# Designing a minibinder against a bacterial DUF302 domain-containing protein

Target sequence: MNTDMQHGLMRKKAHGDLDTVWKRLLDTLTAAKAPVFATVDHRANAQGAGLDMTGARVVIFGNPAVGTALMQAAPEAALDLPLKILVWESPDGVMLSWSDPAWIAGRYGAAPNLEVVAKMRGMLEKLTSAAAGS

Starting binder: HEMSEEEKEALRDVLEFALEDYQELLEEVERRMEEDDSPALRRLRREVISDIEFIRDKLAELQ

Nothing here comes from a binding experiment; every structure and effect is a prediction.

## The binder's two contact helices

What happens when the binder's glutamate 6 changes to glycine, valine 14 to isoleucine and aspartate 51 to leucine?

Result: The mutant is strongly disfavored by the calculation and has no reliable bound pose. In the starting design, Glu6 grazes target Ser134, Val14 rests against Thr28, Lys126 and Leu127, and Asp51 forms a salt bridge with Lys33. Losing that charge pair or crowding position 14 could be responsible, but the effects cannot be separated.

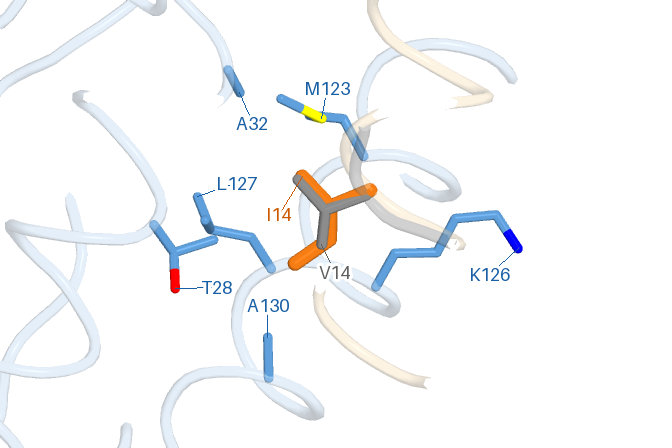
Valine 14 to isoleucine, overlaid on the earlier pose near target Thr28, Lys126 and Leu127, with the old side chain gray, the new one orange and target residues blue. Here and below, any dashes link polar atoms that lie close in one sampled model; a bond that most other predictions lack is treated as absent in the text.

How does valine 14 to alanine fare, in helix 1?

Result: It is predicted to improve binding, and this mutant becomes the working design. Ala14 keeps only the contact with target Lys126, but binder Glu7 gains a salt bridge with Arg24, Ala10 reaches Ser134, and Lys58 meets Ala31. The smaller side chain may let the binder settle closer.

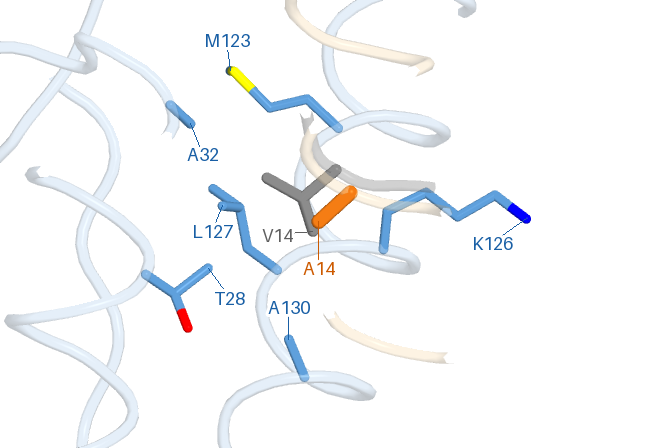
Valine 14 to alanine, with target Thr28, Lys126 and Leu127.

What about leucine 15 to phenylalanine, glutamate 24 to glutamine and phenylalanine 54 to methionine?

Result: Together they are predicted to impair binding severely, leaving no dependable pose. Leu15 normally covers target Ala31 and Ala32, Phe54 lies against Ala31 and Lys33, and Glu24 pairs with Lys119, though near the like-charged Glu115. Reshaping the nonpolar surface over Ala31 and removing a charge are both plausible causes.

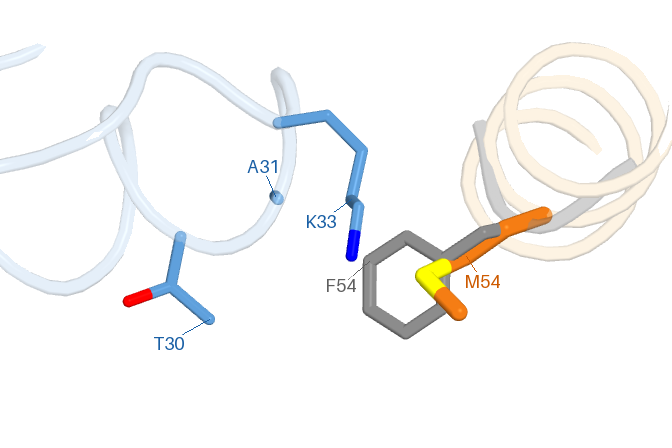
Phenylalanine 54 to methionine, overlaid on the earlier pose beside target Thr30, Ala31 and Lys33.

What follows from alanine 10 to tyrosine, tyrosine 22 to arginine and glutamate 24 to serine?

Result: The calculation heavily disfavors the combination and cannot place the binder with confidence. A large ring replaces the methyl group facing target Ala130 and Ser134. A positive charge replaces Tyr22, which lies along Lys33 and hydrogen-bonds to its backbone, and position 24 again cannot pair with Lys119. Any of these could contribute.

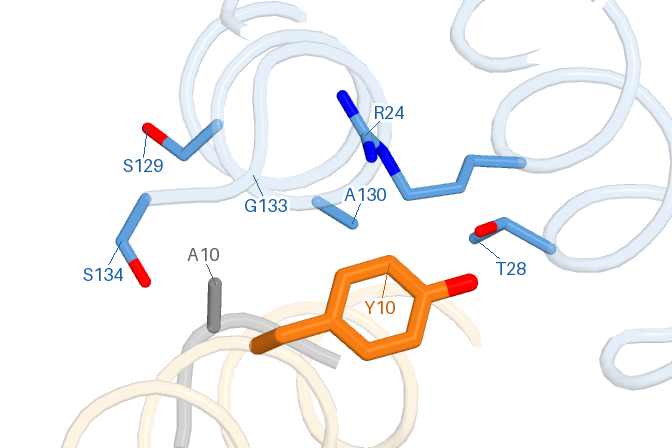
Alanine 10 to tyrosine, with target Ser129, Ala130, Gly133 and Ser134.

## Acidic residues near the start of helix 1

Does aspartate 13 to glutamate make a difference?

Result: Predicted binding is about the same, so Asp13 stays. Both residues touch target Lys126, and the longer glutamate adds a salt bridge to it. Exposed charge pairs often bring little, because water already satisfies both partners.

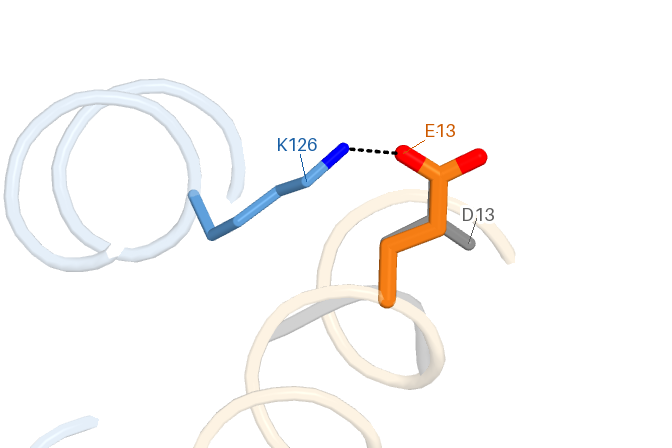
Aspartate 13 to glutamate, facing target Lys126.

What is the effect of glutamate 7 to aspartate?

Result: The calculation is indifferent, and Glu7 remains. The shorter acid still touches target Gly133 but trades the Arg24 salt bridge for hydrogen bonds to Ser134. Binder Glu6 also bonds to that serine, while Ala10 loses contact with it. These exchanges appear to cancel.

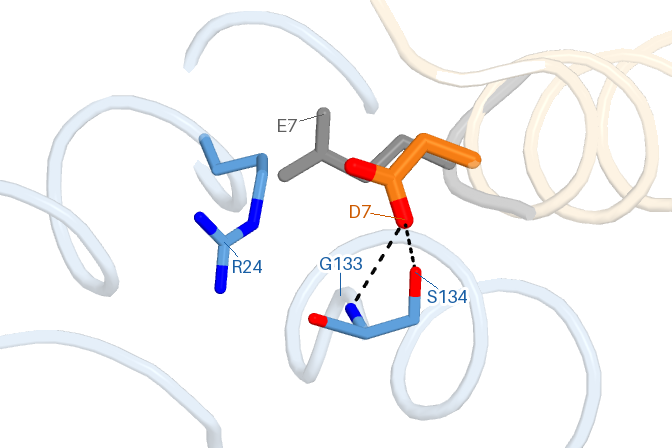
Glutamate 7 to aspartate, with target Arg24, Gly133 and Ser134.

## Around binder positions 21 and 22

How does the binder respond to aspartate 21 to leucine, leucine 44 to alanine and aspartate 57 to glutamate?

Result: This mutant is predicted to boost binding, and all three substitutions enter the working design. Asp21 only brushes target Lys119 in the previous design, whereas Leu21 packs against both Lys119 and Val66. Binder Ala10 loses its Ser134 contact. Positions 44 and 57, in helix 2, make no lasting target contact before or after. Nonpolar packing at 21 is the likeliest explanation, although it is not tested alone.

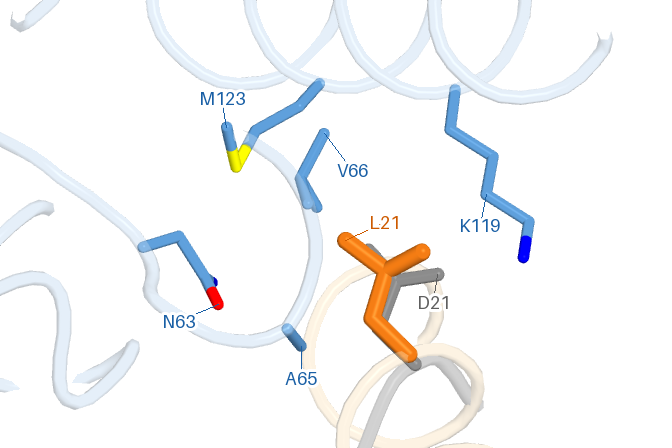
Aspartate 21 to leucine, with target Val66, Lys119 and Met123.

What does leucine 21 to methionine do?

Result: It leaves predicted binding essentially unchanged, and Leu21 is kept. Methionine holds on to target Val66 and touches Met123 in place of Lys119, while binder Tyr22 gains a hydrogen bond to Asn63. Either nonpolar side chain seems to suit this site.

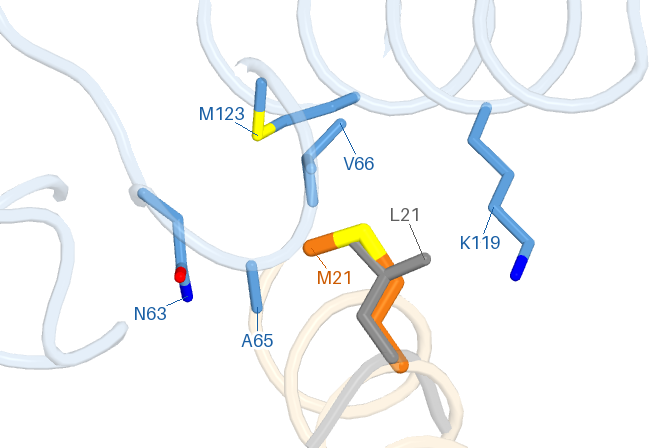
Leucine 21 to methionine, with target Asn63, Val66, Lys119 and Met123.

How about tyrosine 22 to aspartate?

Result: This single substitution is predicted to diminish binding drastically, and no trustworthy pose emerges. Tyrosine offers target Lys33 both a packing surface and a hydrogen bond to its backbone. Aspartate's charge might seem a match for lysine, but its short side chain probably cannot replace those contacts.

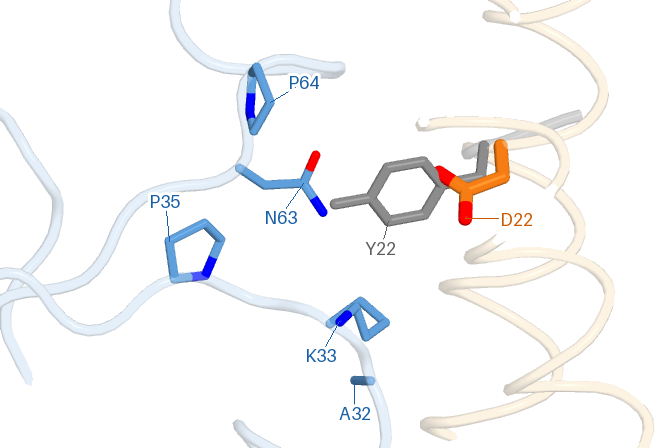
Tyrosine 22 to aspartate, overlaid on the earlier pose near target Lys33, Pro35 and Asn63.

And tyrosine 22 to phenylalanine?

Result: The calculation rates the two about equally, so Tyr22 stays. Phenylalanine loses the hydrogen bond but still lies against target Lys33. Set beside the aspartate mutant, this suggests that the ring matters and the hydroxyl is dispensable.

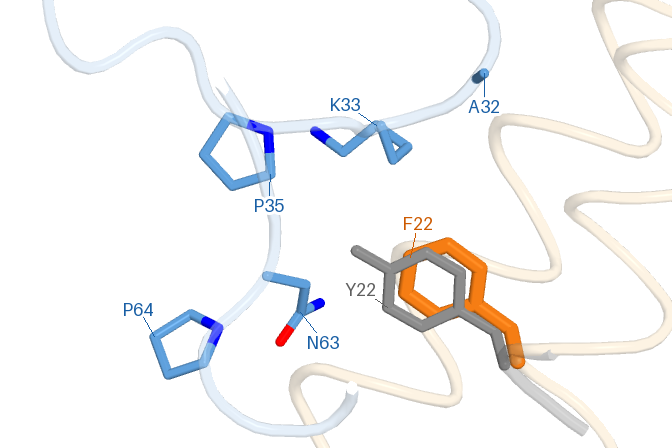
Tyrosine 22 to phenylalanine, near target Lys33, Pro35 and Asn63.

## From target Ala31 to the target's C-terminus

What comes of leucine 11 to tyrosine, in helix 1?

Result: No appreciable change in binding is predicted, and Leu11 is retained. Tyrosine keeps the contact with target Thr28 and extends to Ala31. There seems to be room for a ring, but little reward for it.

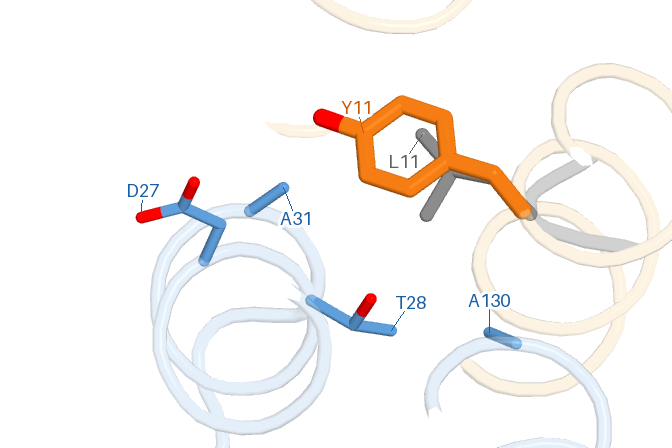
Leucine 11 to tyrosine, with target Thr28 and Ala31.

What happens one helical turn along, with leucine 15 to serine?

Result: The substitution is predicted to impair binding and is dropped. Leucine covers target Ala31 and Ala32, while serine only skims Ala31. A new contact between binder Phe54 and target Thr30 does not compensate. A small polar residue probably leaves the two methyl groups poorly buried.

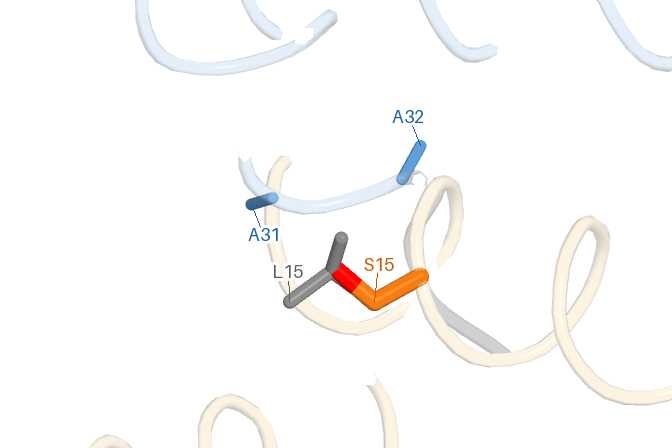
Leucine 15 to serine, opposite target Ala31 and Ala32.

How do alanine 14 to valine, leucine 21 to aspartate and alanine 44 to leucine perform together?

Result: They are predicted to diminish binding greatly, so the working design stands. Val14 regains target Thr28, but Asp21 makes only glancing contact with Val66 and Lys119, and binder Lys58 leaves Ala31. Position 44 still has no steady partner. These reversions restore the starting sequence except for Glu57, which suggests that Glu57 alone does not account for the earlier gain.

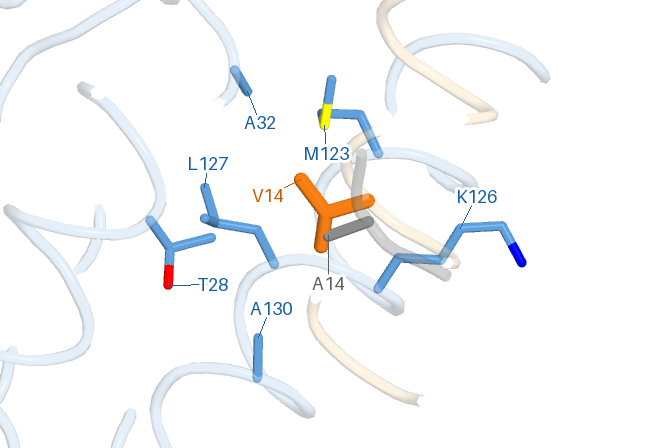
Alanine 14 to valine, with target Thr28, Lys126 and Leu127.

What does glutamate 6 to methionine do, near the binder's N-terminus?

Result: Predicted binding holds roughly level, and Glu6 remains. Glutamate grazes target Gly133 and Ser134, while methionine rests more fully on Ser134. Contact with this tail of the target appears to be worth little.

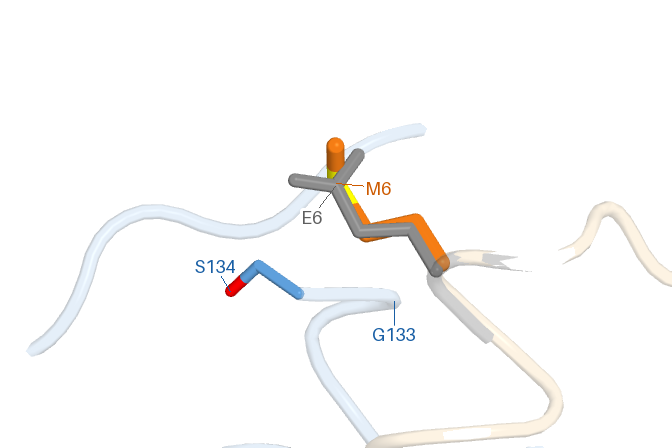
Glutamate 6 to methionine, beside target Gly133 and Ser134.

What is the effect of alanine 10 to isoleucine?

Result: It is disfavored by the calculation, so Ala10 stays. Isoleucine adds target Ser129 and Ser134 to the existing Ala130 contact, but binder Glu7 loses both Arg24 and Gly133. Since Asp7 gives up Arg24 at no evident cost, the broken salt bridge is unlikely to be the whole explanation. The branched side chain may push this end of the helix outward.

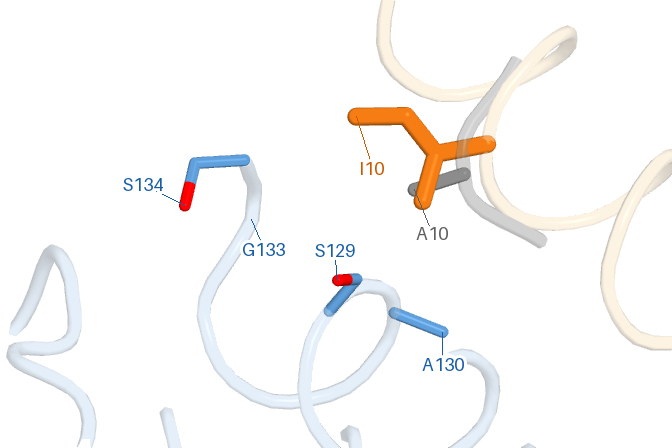
Alanine 10 to isoleucine, with target Ser129, Ala130, Gly133 and Ser134.

How does lysine 58 to leucine fare, in helix 2?

Result: It is predicted to impair binding sharply, with no credible pose, and Lys58 is kept. The lysine packs against target Ala31, a role that leucine might be expected to fill. That contact does not explain so large a loss, though lysine's reach or charge may matter.

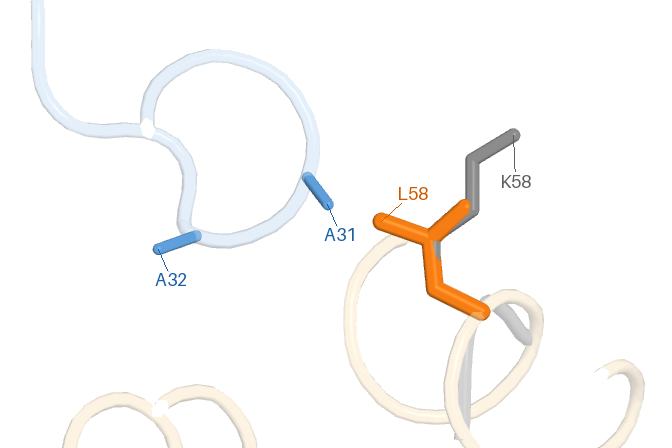
Lysine 58 to leucine, overlaid on the earlier pose near target Ala31 and Ala32.

## What the target wants from a binder

The best design carries valine 14 to alanine, aspartate 21 to leucine, leucine 44 to alanine and aspartate 57 to glutamate. It is strongly favored over the start by the calculation, and its interface is modelled with confidence.

Final binder: HEMSEEEKEALRDALEFALELYQELLEEVERRMEEDDSPALRRARREVISDIEFIREKLAELQ

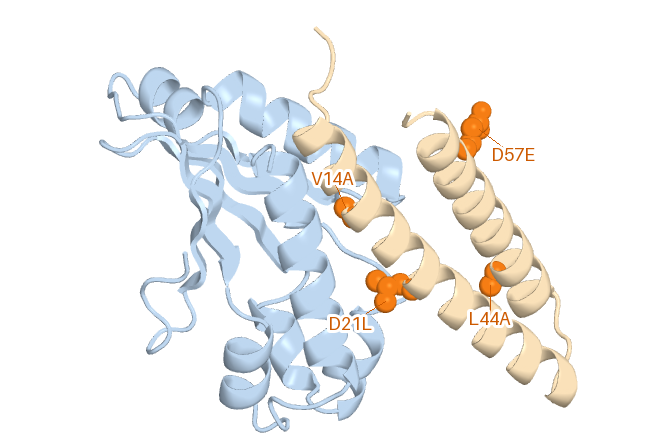
The final complex, with the target pale blue, the binder pale orange and the side chains that differ from the start as orange spheres.

The predictions favor alanine at binder positions 10 and 14, facing target Ala130 and Lys126. They favor leucine at 15 over Ala31 and Ala32, leucine or methionine at 21 against Val66, an aromatic ring at 22 along Lys33, and lysine at 58 beside Ala31.

Binder Phe17 spans target Lys119, Gly122, Met123 and Lys126, while Ala18, Leu25 and Ile55 add nonpolar contacts, but none of these is varied. Glu24 and Asp51 pair with target lysines, and Phe54 covers Ala31 and Lys33. These three change only in disfavored combinations, so keeping them is the cautious choice.

Binder positions 6, 7, 11 and 13 tolerate the single substitutions tried, without predicted gain. The calculations argue against added bulk at 10 or 14, small polar or acidic residues at 15, 22 and probably 21, and leucine at 58.